Engineer: The target is a predicted transcriptional regulator from Nocardiopsaceae.

Target sequence: MRGLGELEAAIMDALWRSDEPLPVRLIHETMVYDRDIAYTTVMTVAGILFNKGLLDREKRGRAWVYWPLESHAEYTARVMDEFLDTCPEPQATLRSFVERFSDEEMDSFHRVLSQVRLDRGVTI

Starting minibinder: GHRAMYERIVRLVRRAHENEAKKEEALLRIERVFNSFEASEEGEEFKYDLLAAIEDGDEEEILETLDAHAEDYPDFDRLMDEIEDVLELVLAQ

All structures and binding outcomes here are computed predictions, not measurements.

What does L51N do in the binder's helix 3?

Analyst: The variant is far less likely to bind, by the model. L51 rests against target Y39 and T40, and with asparagine there the binder has no reliable placement. This patch probably favors a nonpolar side chain over a polar amide. The starting design remains the current lead.

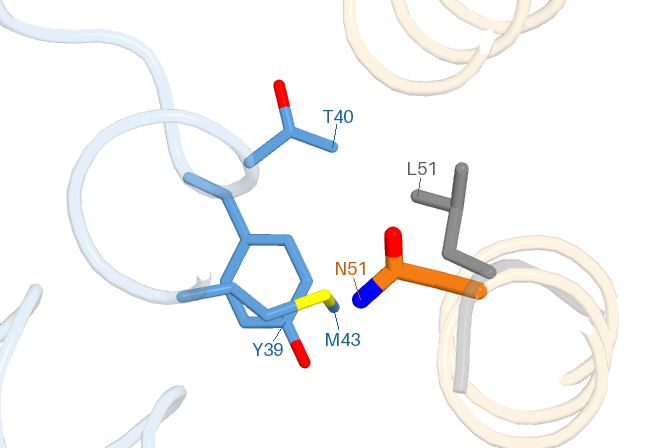
L51N overlaid on the earlier pose near target Y39, T40 and M43, with the old side chain gray, the new one orange and target residues blue. Here and below, any dashes link polar atoms that lie close in one sampled model; only those that persist from model to model count as bonds in the text.

Engineer: What about E55N, a turn further along that helix?

Analyst: By the model, it is more likely to bind, and it becomes the current lead. Both side chains touch target M43, which binder L27 now reaches too. A shorter, uncharged residue may be a better neighbor for the nonpolar methionine.

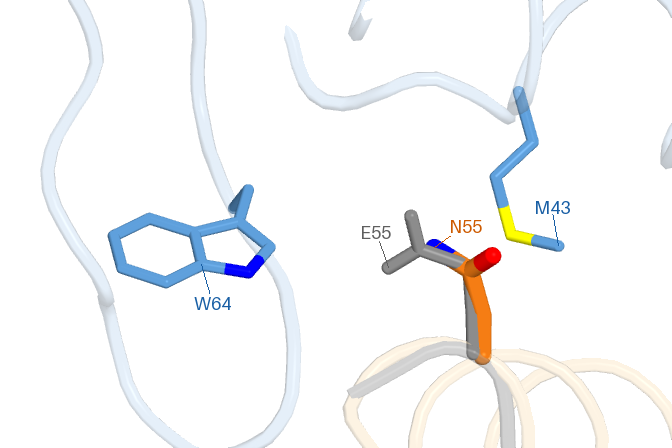
E55N beside target M43 and W64.

Engineer: With N55 in place, how does E61L in helix 4 fare?

Analyst: It is less likely to bind, according to the model, so E61 stays. Leucine keeps the contact with target R62 but cannot form glutamate's salt bridge to target K59. Binder D58 pairs with that lysine instead, apparently without making up the difference.

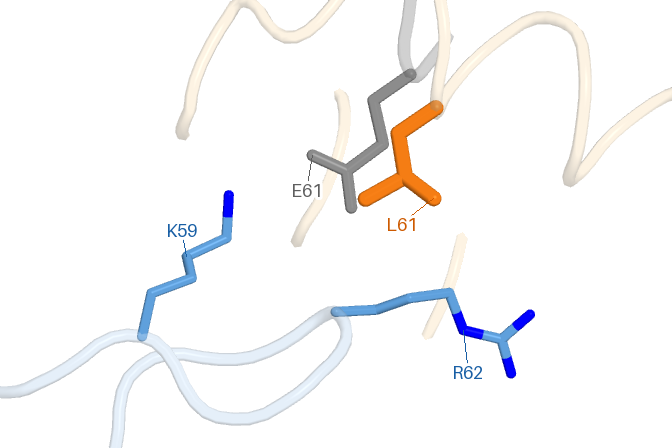
E61L with target K59 and R62.

Engineer: And L51N on the current lead?

Analyst: Again the model finds it far less likely to bind, and it is dropped. No dependable arrangement emerges once the leucine against target Y39 and T40 is replaced, so N55 does not appear to relieve the need for it.

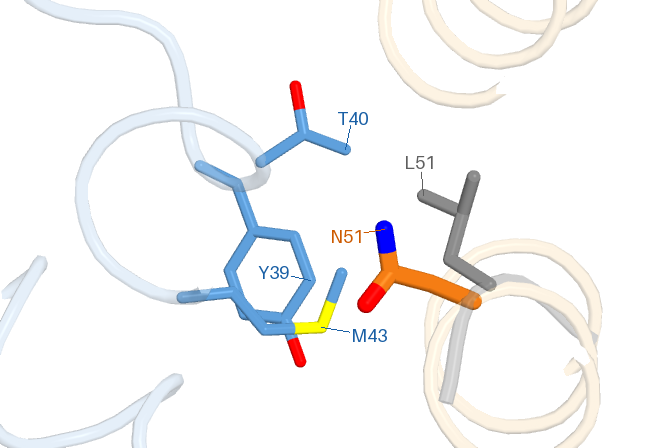
L51N laid onto the earlier pose, by target Y39, T40 and M43.

Engineer: What happens with E31F+E61Y, in helices 2 and 4?

Analyst: The pair is far less likely to bind in the model and is set aside. Binder E31 lies against target A38, Y39 and T40, hydrogen bonding to the backbone of Y39 and T40 and to the T40 side chain. Phenylalanine cannot do that, and tyrosine at 61 lacks the charge that paired with target K59. The variant's placement is uncertain, and neither mutation can be blamed alone.

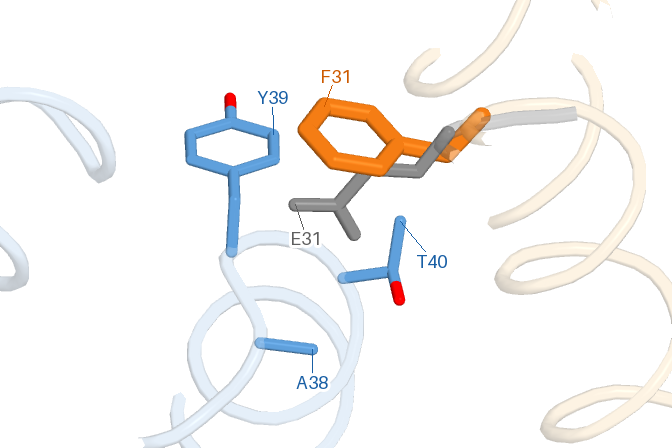
E31F near target A38, Y39 and T40.

Engineer: How about D56S in helix 3?

Analyst: That leaves the design less likely to bind, by the model. Binder D56 forms a salt bridge with target K59 and both touches and hydrogen bonds to target W64. Serine only grazes the lysine, probably because it lacks the charge and reach to engage these strand residues. D56 stays.

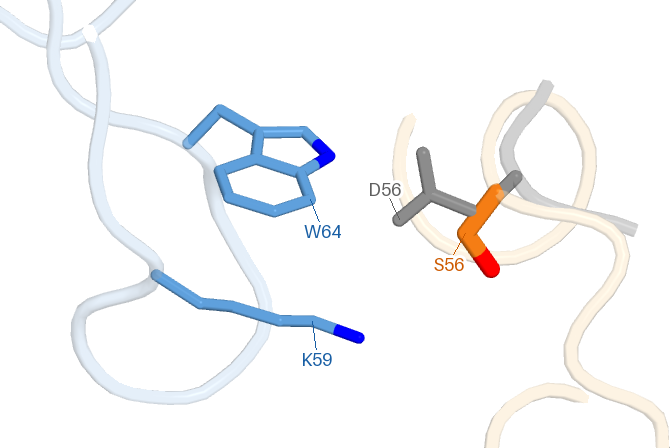
D56S beside target K59 and W64.

Engineer: What does E31V do by itself?

Analyst: The model rates it far less likely to bind and cannot place it reliably, so E31 is retained. Target Y39 and T40 sit where a loop enters a helix, and backbone NH groups are typically exposed at such places. Glutamate plausibly caps them, which a valine side chain cannot do.

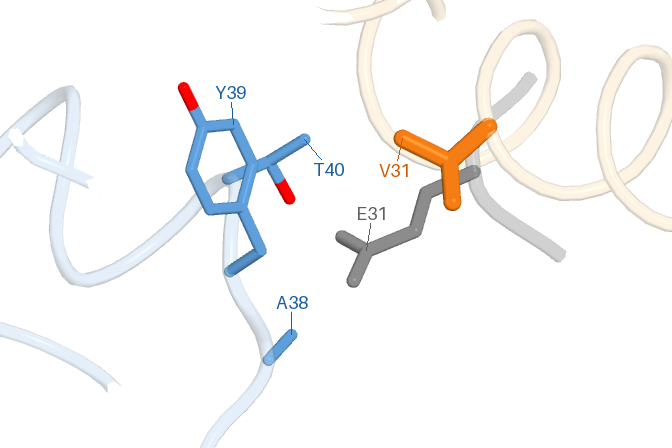
E31V with target A38, Y39 and T40.

Engineer: And A52N in helix 3?

Analyst: This variant is more likely to bind, the model says. Alanine only brushes target M43 and R62, whereas asparagine hydrogen bonds to target Y39, which probably explains the gain. The current lead now carries A52N+E55N.

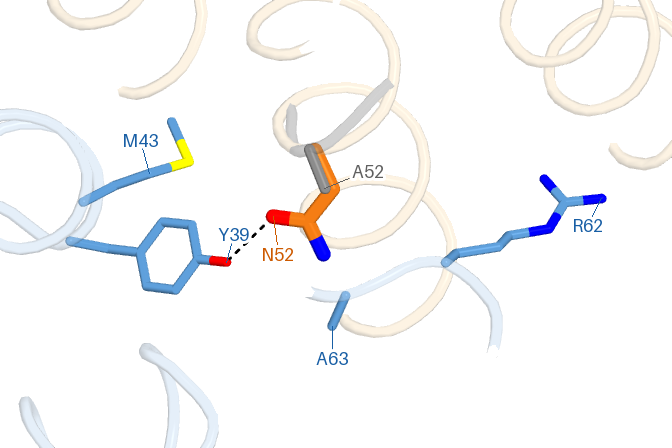
A52N among target Y39, M43, R62 and A63.

Engineer: What comes of L27Y+E31V, both in helix 2?

Analyst: It is far less likely to bind, by the model, and is not kept. Binder L27 normally lies against target T40 and M43, but this variant has no trustworthy bound structure. E31V was already very costly alone, so the effect of the bulkier tyrosine is unclear.

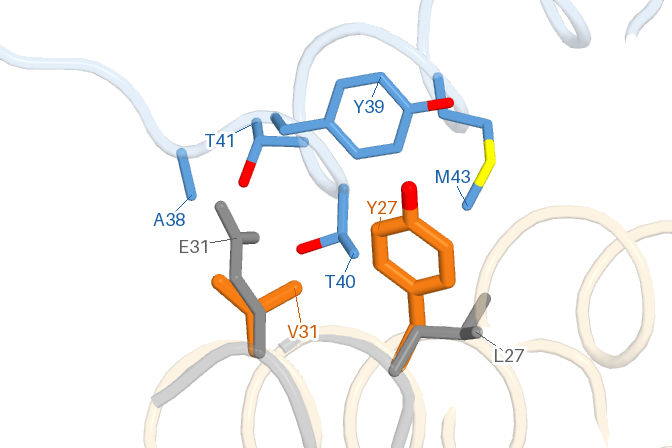
L27Y+E31V overlaid on the earlier pose, with target A38, Y39, T40, T41 and M43.

Engineer: How does E61L fare with N52 present?

Analyst: The model finds it about as likely to bind as the current lead, which stays. Leucine still touches target R62 but gives up salt bridges to both target K59 and R62. The contacts do not explain why this mutation carried a cost earlier and shows none here.

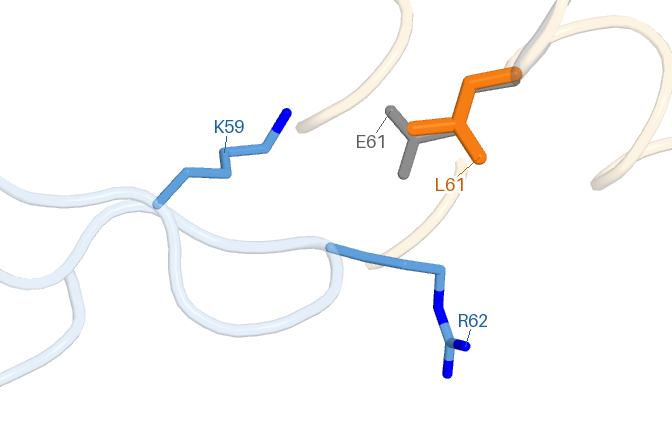
E61L next to target K59 and R62.

Engineer: What about L27R+E31S?

Analyst: By the model, that is far less likely to bind, with no settled placement, so the current lead stands. Arginine puts a charge where leucine met target T40 and M43, and serine is probably too short to reproduce glutamate's hydrogen bonds. Either or both could be responsible.

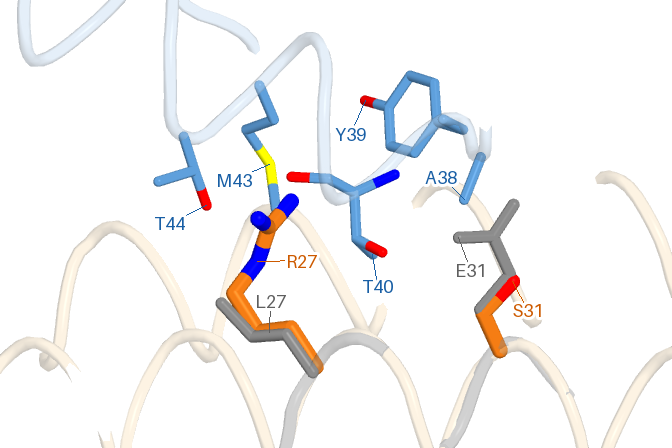
L27R+E31S laid onto the earlier pose, near target A38, Y39, T40, M43 and T44.

Engineer: And E31Y alone?

Analyst: It comes out less likely to bind in the model, and E31 stays. Tyrosine keeps contact with target A38, Y39 and T40 but loses the hydrogen bonds. The retained contact may be why it costs less than valine, yet covering this surface does not seem to replace bonding to it.

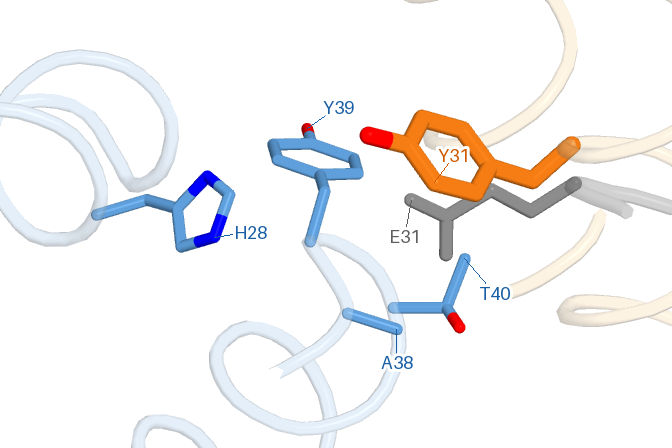
E31Y with target H28, A38, Y39 and T40.

Engineer: What does E24I+A68D do, in helices 2 and 4?

Analyst: The model makes it more likely to bind, and both mutations join the current lead. Isoleucine touches target T44 as glutamate did, perhaps suiting the threonine's methyl group better. Binder A68 had no lasting contact, while aspartate forms a salt bridge with target R62. Meanwhile target T40 gains packing from binder L28 and loses it from binder E31 and L51, though the E31 hydrogen bonds persist. The credit cannot be divided between the mutations.

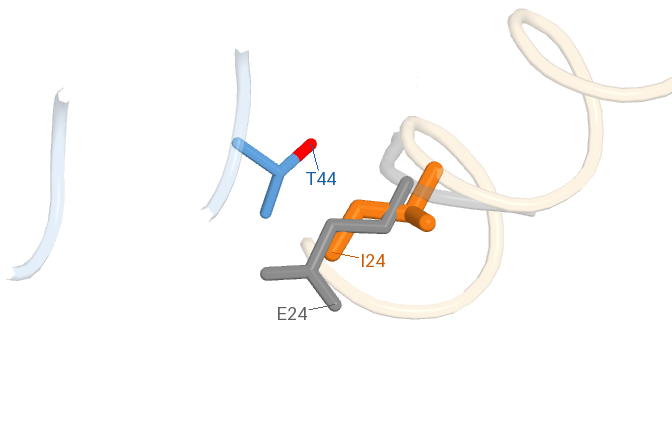
E24I beside target T44.

Engineer: How about A70V in helix 4?

Analyst: It is about equally likely to bind, by the model, and is not carried forward. Neither alanine nor valine makes sustained contact with the target, so the extra bulk presumably has nothing to engage.

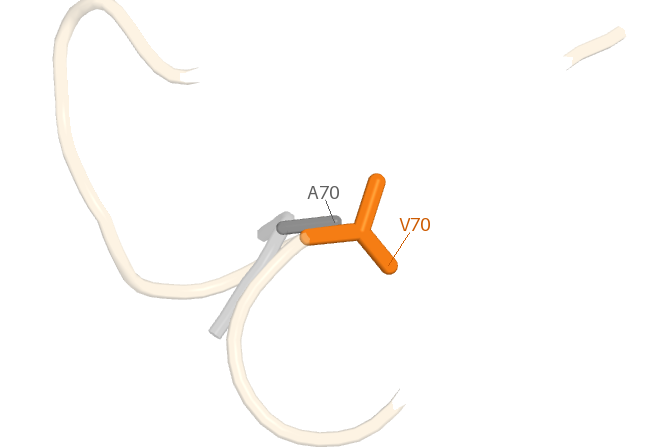
A70V, with no target residue close enough to draw.

Engineer: What is the result of E31H+L51Y?

Analyst: The variant is far less likely to bind, according to the model, and is discarded. Histidine touches target A38 and T40 without glutamate's hydrogen bonds. Tyrosine spreads over target Y39, T40 and M43, where leucine met only Y39. Binder N52 trades its hydrogen bond with target Y39 for one to the target R62 backbone, also touching R62 and A63, and binder L28 leaves target T40. The new contacts apparently cannot offset the lost ones, though each mutation's share is unknown.

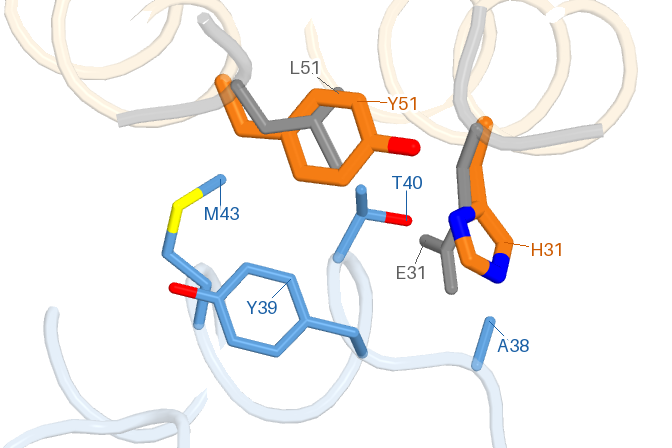
E31H+L51Y among target A38, Y39, T40 and M43.

Engineer: And E31S+L51E at the same positions?

Analyst: Far less likely to bind, by the model, which finds no convincing way to seat it. Serine removes the carboxylate that bonded to target Y39 and T40, while glutamate at 51 puts charge against the Y39 ring in place of leucine. Both are plausible causes, and the current lead is unchanged.

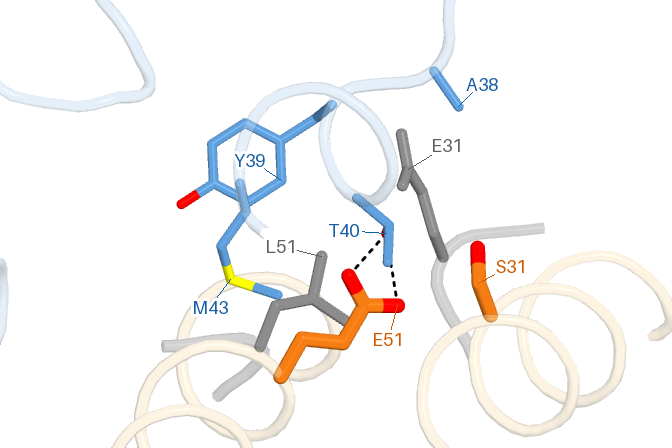
E31S+L51E near target A38, Y39, T40 and M43.

Engineer: What about E31L?

Analyst: The model judges it far less likely to bind and leaves its position on the target uncertain. Leucine is near glutamate in size, but its side chain cannot hydrogen bond to target Y39 or T40, suggesting that chemistry matters more than bulk here. E31 stays.

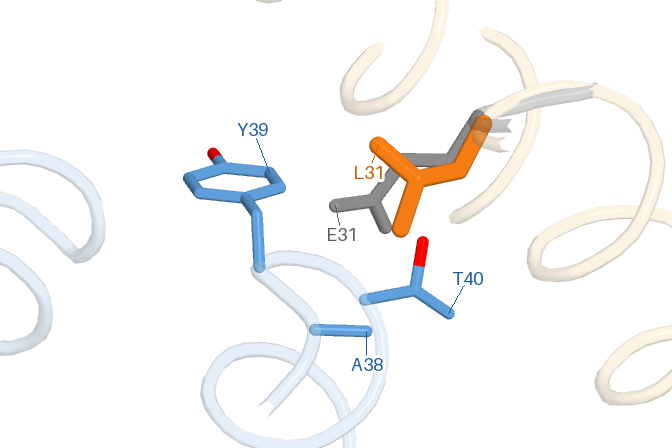
E31L overlaid on the earlier pose, by target A38, Y39 and T40.

Engineer: How does A16L in helix 1 fare?

Analyst: It is roughly as likely to bind as the current lead, by the model, and is not adopted. Neither residue holds a contact with the target, which fits a position outside the interface.

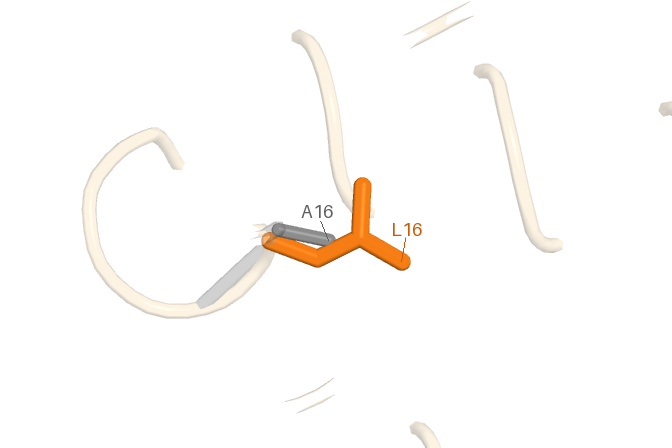
A16L, with no target residue near enough to show.

Engineer: Which design is best overall?

Analyst: The one carrying E24I+A52N+E55N+A68D. By the model, it is far more likely to bind than the start, and its interface is predicted with confidence.

Final sequence: GHRAMYERIVRLVRRAHENEAKKIEALLRIERVFNSFEASEEGEEFKYDLLNAINDGDEEEILETLDDHAEDYPDFDRLMDEIEDVLELVLAQ

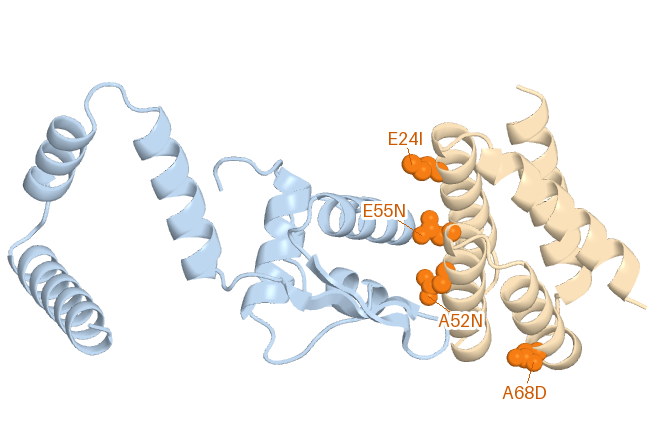
The final complex, with the target pale blue, the binder pale orange and side chains that differ from the start as orange spheres.

Engineer: So what does this target want from a binder?

Analyst: Above all, the predictions favor glutamate at binder position 31, hydrogen bonding to target Y39 and T40, and leucine at 51 against Y39. Around them, they favor asparagine at 52 to bond with target Y39 and asparagine at 55 beside target M43. Binder I24, L27 and L28 give nonpolar cover to target T40, M43 and T44, and binder Y48 meets target R25 and Y39, though none of these is tested alone.

Toward target K59, W64 and R62, the predictions favor acidic side chains, most clearly binder D56. The value of binder E61 depends on the background, while binder D49 and D68 form salt bridges with target R62 whose separate worth is unknown.

They disfavor replacing binder E31, putting a polar residue at 51 or shortening D56 to serine, and they show no benefit from added bulk at 16 or 70, away from the target.